# Design review: a minibinder for a Rhabditida DUF4440 domain-containing protein

Target, the DUF4440 domain-containing protein: MALSTEQIHEILKELEVSRAADLKSKDLDRLVTNNYHPDGIMIMHGPDGVKTFYGREAHKEAVRPFLFADNTDSQLTTTYVESSRDGEFIIRCGTYQFGSSTKEHKFEVIFRKLNGKYLIYHQDVHYCPDSP

Starting binder, 69 residues: MKKLKFSKKEKSALKKEGFSEKIIKKIENYVSLVEKKFILYAVIYGKKGAEKYFEEGIEYARKVVKEIE

Predicted complex (target, then binder):
Amino acid sequence: MALSTEQIHEILKELEVSRAADLKSKDLDRLVTNNYHPDGIMIMHGPDGVKTFYGREAHKEAVRPFLFADNTDSQLTTTYVESSRDGEFIIRCGTYQFGSSTKEHKFEVIFRKLNGKYLIYHQDVHYCPDSP
Amino acid sequence: MKKLKFSKKEKSALKKEGFSEKIIKKIENYVSLVEKKFILYAVIYGKKGAEKYFEEGIEYARKVVKEIE
Repeated sequence: MALSTEQIHEILKELEVSRAADLKSKDLDRLVTNNYHPDGIMIMHGPDGVKTFYGREAHKEAVRPFLFADNTDSQLTTTYVESSRDGEFIIRCGTYQFGSSTKEHKFEVIFRKLNGKYLIYHQDVHYCPDSP
Repeated sequence: MKKLKFSKKEKSALKKEGFSEKIIKKIENYVSLVEKKFILYAVIYGKKGAEKYFEEGIEYARKVVKEIE
């Protein structure tokens, strides 16, 4: 069954709290297992081109820099949320900004339910914080 | 429910996977953003080392078409 916008925001808030705790643990296996679908995909659009990461081992490589970085200067804004009609998928579209920059970078995340928990199944990120 | 149209490039990718113009229009008109995005991401990115992701996206697209007929 489809989720309301309010239900989606409640779910996403709980997931953000849980992921923040996993990030603080500095445990890469914990972070990936608790937050990323085993068959999921990540698309990263960076200054050196597009990189695709499939499955949990590749996701560890993709998220490793964020786990050990001391970056607290990014800000995320959700612009749209929606569930599939059967409630299996949630999409979160948004933007993020680094520090005091006015440039917004788009992201899209699709979560998929697995054993009652929504895990990151697709992540589409544009990462060019110092791009001209 | 937010309605989005596929770009020309996105329609071409769907046609390459065997979806007719009529079926693509049905998907555009009757499915949500998240369902369109999942189908589209599977078609565009799934074959790049994510074959299970691709297969599930195609299967999902067929399920959606069946539901709106």

The site lies mostly on the target's strands, where Ile41, Tyr54, Tyr80, Phe89, Ile91, Ile110 and Tyr121 offer packing surfaces among the charged Asp39, Glu82, Arg85, Glu108 and Arg112. The binder meets it mainly through helices 3 and 4.

Nothing here is measured: all structures and outcomes are computed. Each trial makes one or two replacements in the parent, the best design up to that point.

## 1. K52L and Y53H

In helix 4, binder Lys52 forms a salt bridge with target Asp39, while binder Tyr53 contacts target Ile41, Tyr121 and His122. The replacements make no clear difference to predicted complex formation, and the parent stays. Leu52 loses steady contact, but His53 adds hydrogen bonds to target Tyr121 and the Asp39 backbone, so the effects may offset each other.

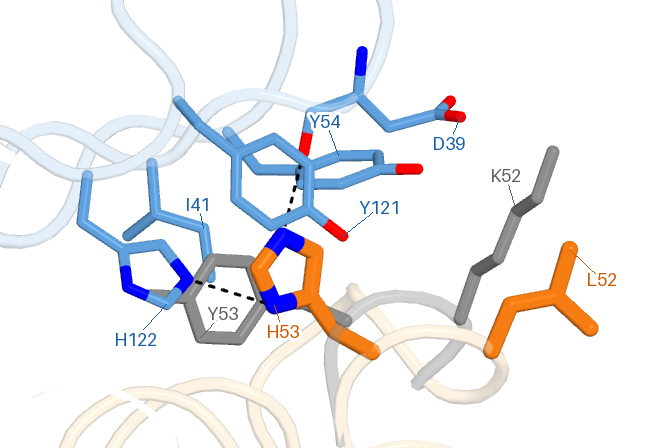
K52L and Y53H near target Asp39, Tyr121 and His122, with old side chains gray, new ones orange and target residues blue. Only one of the repeated predictions is pictured each time, with dashes for its possible hydrogen bonds; the text follows the consensus of the predictions, so the two can differ.

## 2. A50D and V64L

Binder Ala50, in a loop, rests on target Tyr54, and Val64 in helix 4 grazes target Arg85. The binding prediction is essentially unchanged, and neither replacement is kept. Both new residues repeat the old contacts, which probably explains the tie.

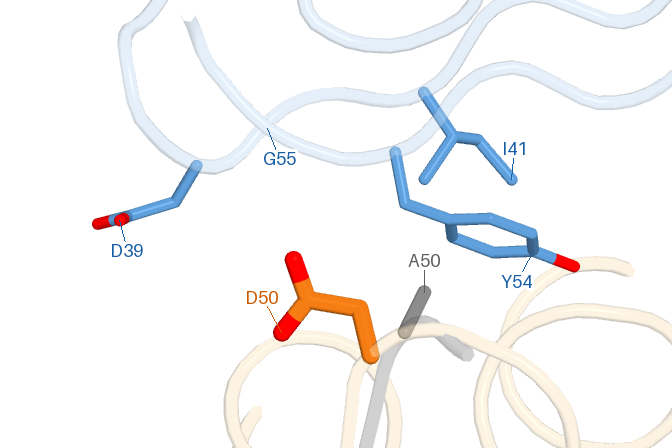
A50D near target Asp39, Ile41 and Tyr54.

## 3. E56W

Binder Glu56, in helix 4, pairs with target Arg112 and hydrogen-bonds to target Tyr121. The variant is predicted to be a weaker binder than its parent and is dropped. It cannot be placed reliably on the target. Tryptophan gives up the charge and may be too bulky for this space.

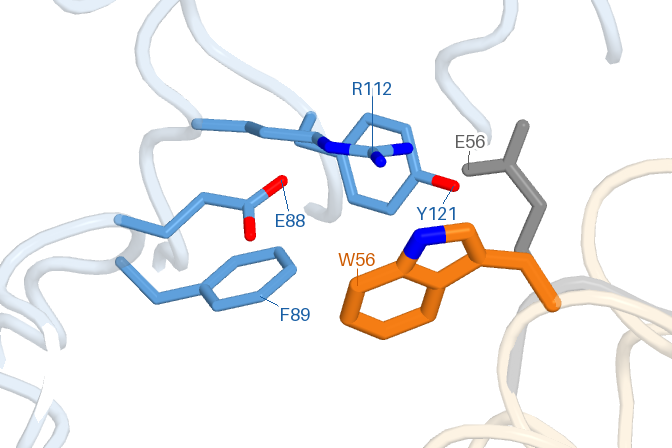
E56W near target Phe89, Arg112 and Tyr121.

## 4. V31Q and E35Q

Binder Val31, in a loop, brushes target Arg85. Glu35, in helix 3, forms a salt bridge with that arginine and touches target Ser84. Together the replacements are expected to weaken binding, and the parent stays. No dependable bound arrangement emerges. Losing the charge at 35 is a plausible cause, though the pair is not separated.

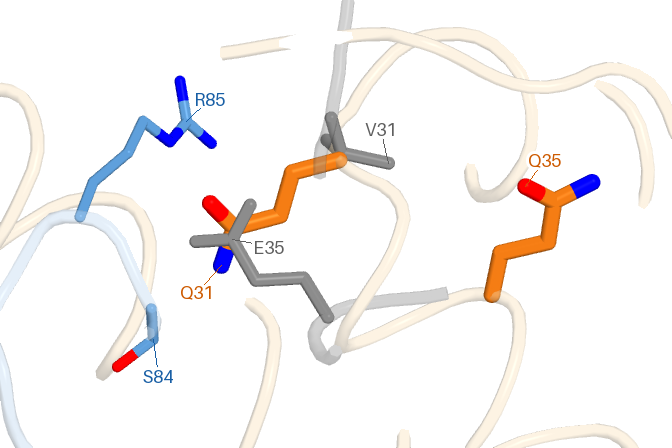
V31Q and E35Q, overlaid on the parent's pose, near target Ser84 and Arg85.

## 5. Y45F

Binder Tyr45, in helix 3, lies against target Ile43. Under Y45F, predicted affinity hardly moves, and the parent stays. Phe45 makes no lasting contact, while binder Tyr30 picks up target Arg85. The hydroxyl appears dispensable in this parent.

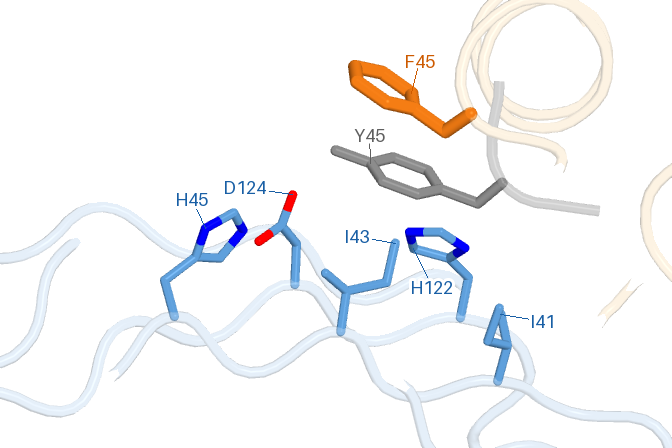
Y45F near target Ile43, His45 and His122.

## 6. L33H and V34Y

Early in helix 3, binder Leu33 touches target Tyr80, and binder Val34 nestles among target Glu82, Ser83, Ser84, Phe89 and Ile91. The computed consequence is a loss in binding, so the pair is dropped. The complex is too uncertain to assign contacts. Tyrosine may overfill the snug space at 34, although histidine could also contribute.

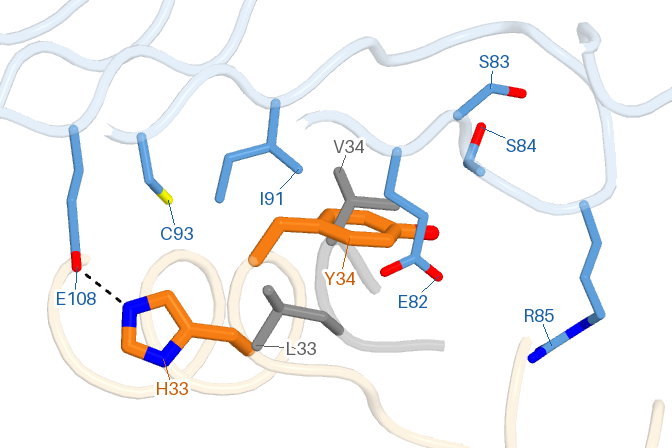
L33H and V34Y near target Glu82, Ser84 and Ile91.

## 7. E35N and K52V

Binder Glu35 and Lys52 form salt bridges with target Arg85 and Asp39, respectively. The binding prediction is a loss, and the parent stays. The variant has no trustworthy docked position. Since trial 1 tolerates losing Lys52, suspicion falls more on position 35, without clearing the valine.

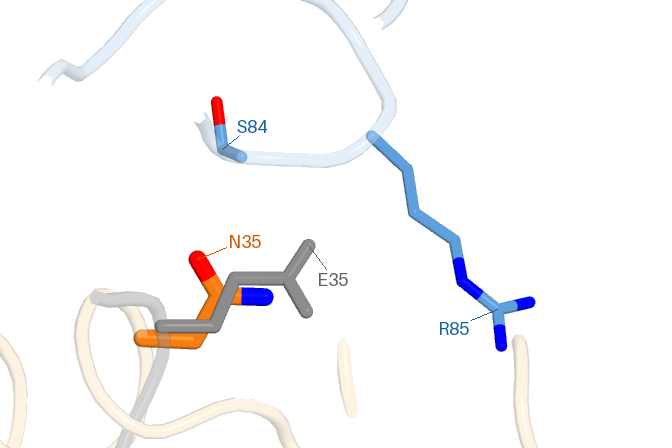
E35N near target Ser84 and Arg85.

## 8. S32H and V64W

Binder Ser32, in the loop before helix 3, hydrogen-bonds to target Glu82, and binder Val64 just reaches target Arg85. The variant is modelled as neither clearly stronger nor weaker and is not kept. His32 leans on that glutamate and Trp64 on that arginine, so added packing may merely balance the lost hydrogen bond.

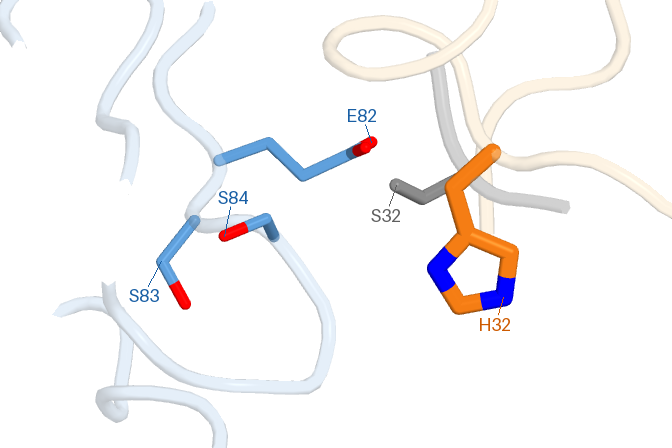
S32H near target Glu82, Ser83 and Ser84.

## 9. K52P

Binder Lys52 pairs with target Asp39 from the beginning of helix 4. K52P is expected to strengthen binding, and the variant becomes the parent. Pro52 exchanges the salt bridge for packing against target Tyr54, and binder Tyr30 gains a hydrogen bond to target Arg85. Proline often suits a helix's first turn, so it may steady the backbone in a way leucine and valine cannot.

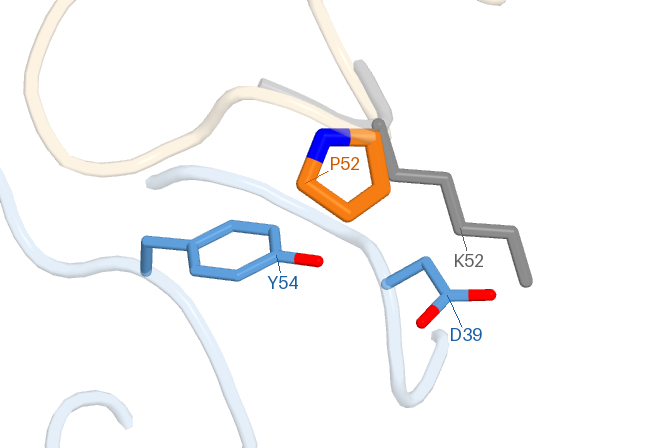
K52P near target Asp39 and Tyr54.

## 10. Y30W and Y53R

Binder Tyr30, in helix 2, now engages target Arg85. Binder Tyr53 sits among target Ile41, Tyr121 and His122, hydrogen-bonding to the histidine. Under these replacements, predicted affinity falls sharply, and the parent stays. No reliable binding geometry is found. A flexible, charged arginine may poorly replace a ring at 53, but Trp30 could share the blame.

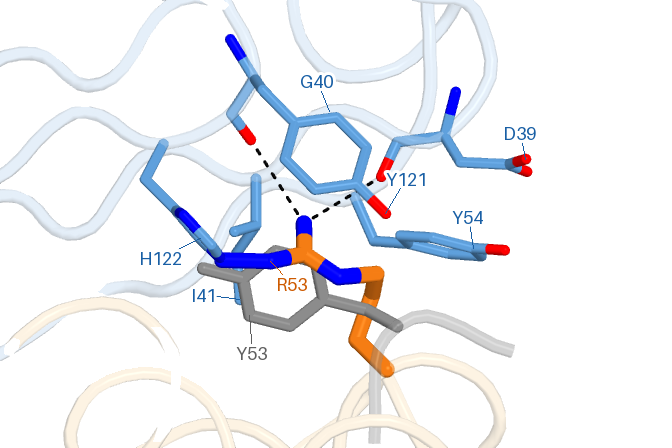
Y53R near target Ile41, Tyr121 and His122.

## 11. L33Y

Binder Leu33 touches target Tyr80, and its backbone hydrogen-bonds to target Glu82. The computed effect on complex formation is a gain, and L33Y is carried forward. Tyr33 keeps both contacts, reaches target Ile91 and hydrogen-bonds to target Glu108. The ring probably covers this strand surface more fully than leucine does.

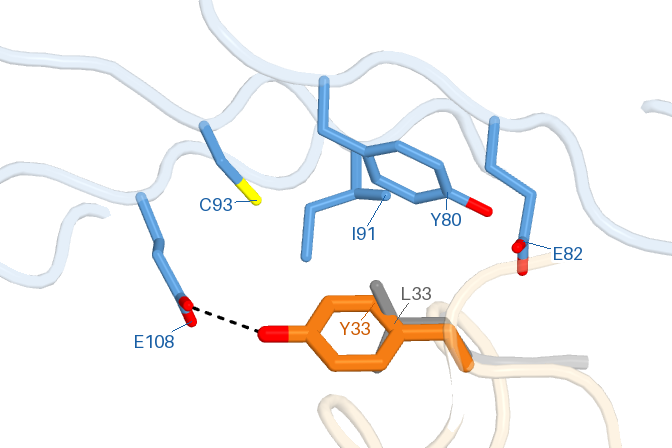
L33Y near target Tyr80, Ile91 and Glu108.

## 12. Y33K

Binder Tyr33 spans target Tyr80, Glu82, Ile91 and Glu108. The binding prediction for Y33K is a loss, so tyrosine stays. Lys33 retains only target Tyr80 and Glu82, with no salt bridge to either nearby glutamate. This suggests that broad packing matters more here than complementary charge.

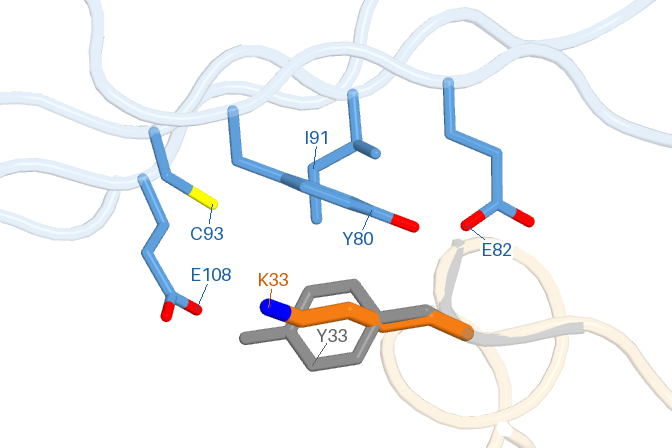
Y33K near target Tyr80, Glu82 and Glu108.

## 13. K2R and I68L

Binder Lys2, in the N-terminal loop, meets target Tyr80 through packing and a backbone hydrogen bond. Ile68, in helix 4, has no persistent target contact. The variant is the stronger predicted binder and becomes the parent. Arg2 repeats the lysine's interactions and Leu68 adds none, so the contacts do not explain the gain.

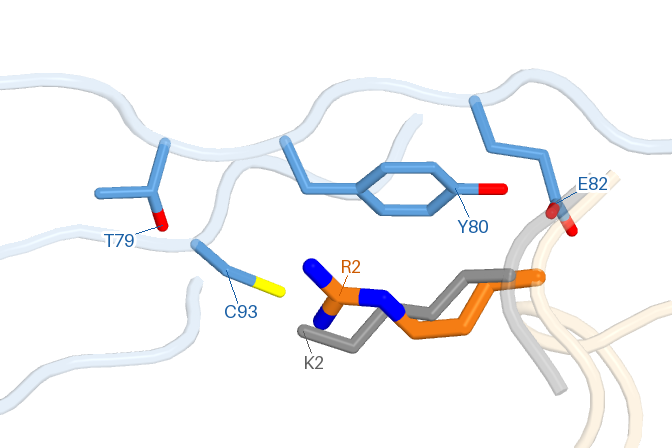
K2R near target Thr79, Tyr80 and Glu82.

## 14. F38V

Binder Phe38, in helix 3, lies against target Phe89 and Tyr121. F38V is expected to tighten binding and is carried forward. Val38 touches target Phe89 and Ile110, while binder Ser32 and Glu35 gain hydrogen bonds to target Glu82 and the Arg85 backbone, respectively. The smaller side chain may let the helix settle more comfortably on the strands.

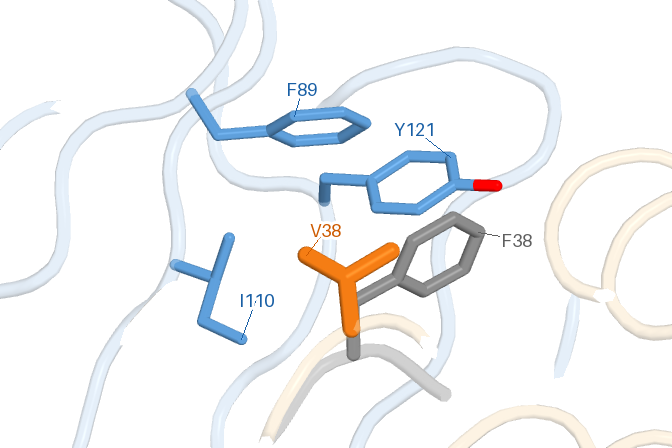
F38V near target Phe89, Ile110 and Tyr121.

## 15. Y60L

Binder Tyr60, in helix 4, rests on target Phe89. Under Y60L, modelled affinity stays about level, and the parent is retained. Leu60 only skims that phenylalanine, suggesting that close aromatic packing here contributes little.

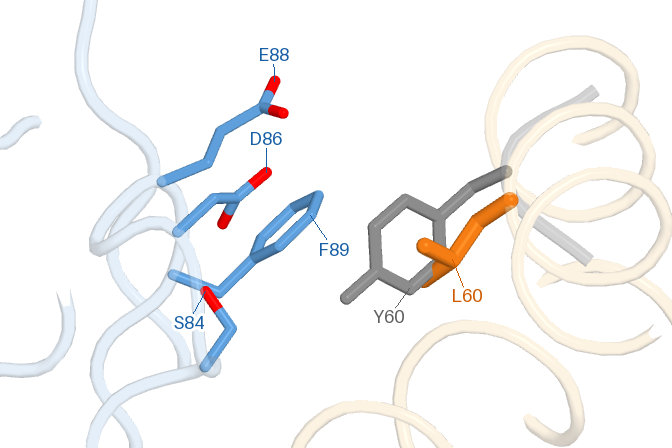
Y60L near target Asp86, Glu88 and Phe89.

## 16. Y33F

Binder Tyr33 covers target Tyr80 and Ile91 and offers its hydroxyl to target Glu108. Y33F makes little difference to predicted complex formation, and tyrosine stays. Phe33 loses that hydrogen bond but keeps the packing and adds target Cys93. Taken with leucine and lysine, this points to the ring as the useful feature.

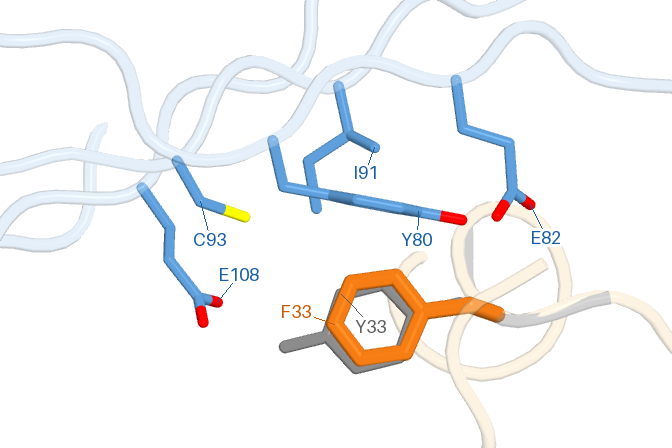
Y33F near target Tyr80, Ile91 and Cys93.

## 17. E35M

Binder Glu35 touches target Ser84 and holds target Arg85 by a salt bridge and a hydrogen bond to its backbone. The binding prediction is a loss, and glutamate stays. Met35 lies against target Ser84 and Phe89 but releases the arginine. Packing apparently cannot replace those polar links, consistent with trials 4 and 7.

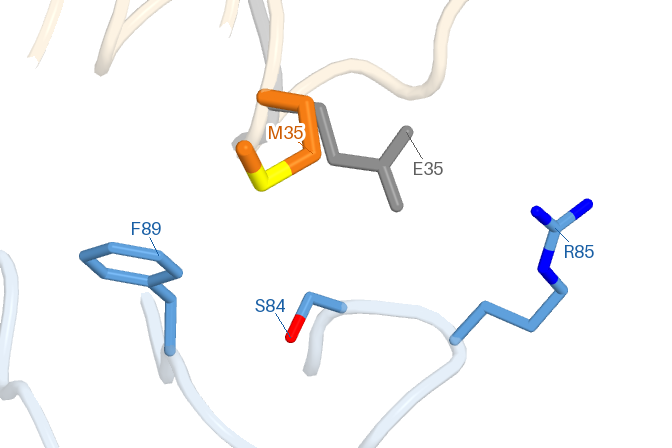
E35M near target Ser84, Arg85 and Phe89.

## 18. V31A and E56I

In this parent, binder Val31 makes no regular target contact, and binder Glu56 pairs with target Arg112. The variant is computed to be the stronger binder and becomes the parent. Ala31 grazes target Arg85, while Ile56 fits against target Asp39, Arg112 and Tyr121. Compact nonpolar packing may repay the lost salt bridge where bulky tryptophan does not, but neither replacement is tested alone.

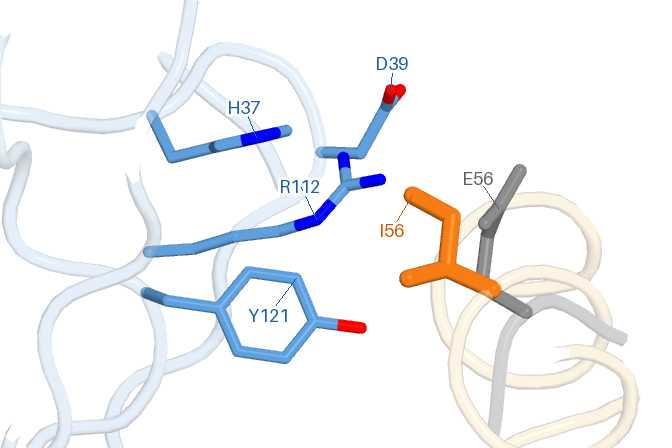
E56I near target Asp39, Arg112 and Tyr121.

## 19. Y41A and L68P

Binder Tyr41, in helix 3, hydrogen-bonds to target Glu108 and covers target Ile110 and His122. Binder Leu68 lightly touches target Arg85. Under the pair, predicted affinity moves downward, and the parent stays. Ala41 keeps only a glancing contact with the histidine, and Pro68 has no steady partner. Losing the tyrosine is a likely cause, though proline may also fray the end of helix 4.

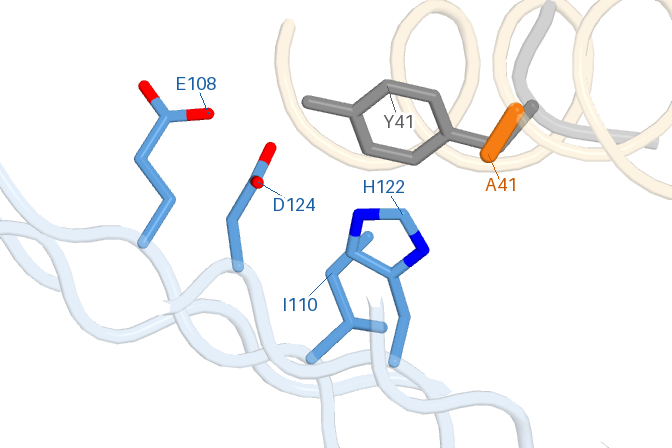
Y41A near target Glu108, Ile110 and His122.

## The final design

The best design comes from trial 18. It carries K2R, V31A, L33Y, F38V, K52P, E56I and I68L, and is predicted to bind far better than the start, with a confidently modelled interface.

Final binder: MRKLKFSKKEKSALKKEGFSEKIIKKIENYASYVEKKVILYAVIYGKKGAEPYFEIGIEYARKVVKELE

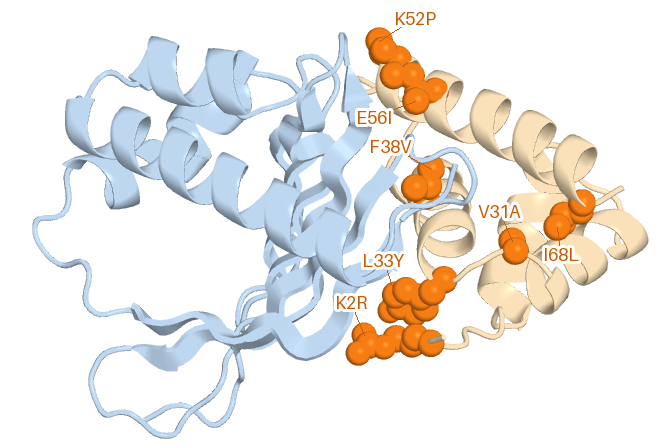
The final complex, with the target pale blue, the binder pale orange and side chains that differ from the start as orange spheres.

## What this target wants from a binder

On binder helix 3, the predictions favor an aromatic ring at 33 over target Tyr80 and Ile91, with the hydroxyl optional. They favor glutamate at 35 facing target Arg85, and valine over phenylalanine at 38 against target Phe89 and Ile110. Binder Val34 and Tyr41 also look worth keeping, though both are changed only in pairs.

On binder helix 4, they favor proline at 52 beside target Tyr54. Paired trials suggest a hydrogen-bonding ring at 53 near target His122 and a compact nonpolar residue at 56 against target Arg112 and Tyr121. Binder positions 32, 45, 50, 60 and 64 tolerate the replacements tried.

The predictions argue against lysine at binder position 33, a neutral residue at 35 and tryptophan at 56. With less certainty, they also disfavor bulk at 34, alanine at 41 and arginine at 53. Salt bridges need judging individually: those to target Asp39 and Arg112 are given up in designs with better predicted binding, whereas every variant lacking binder Glu35 fares worse.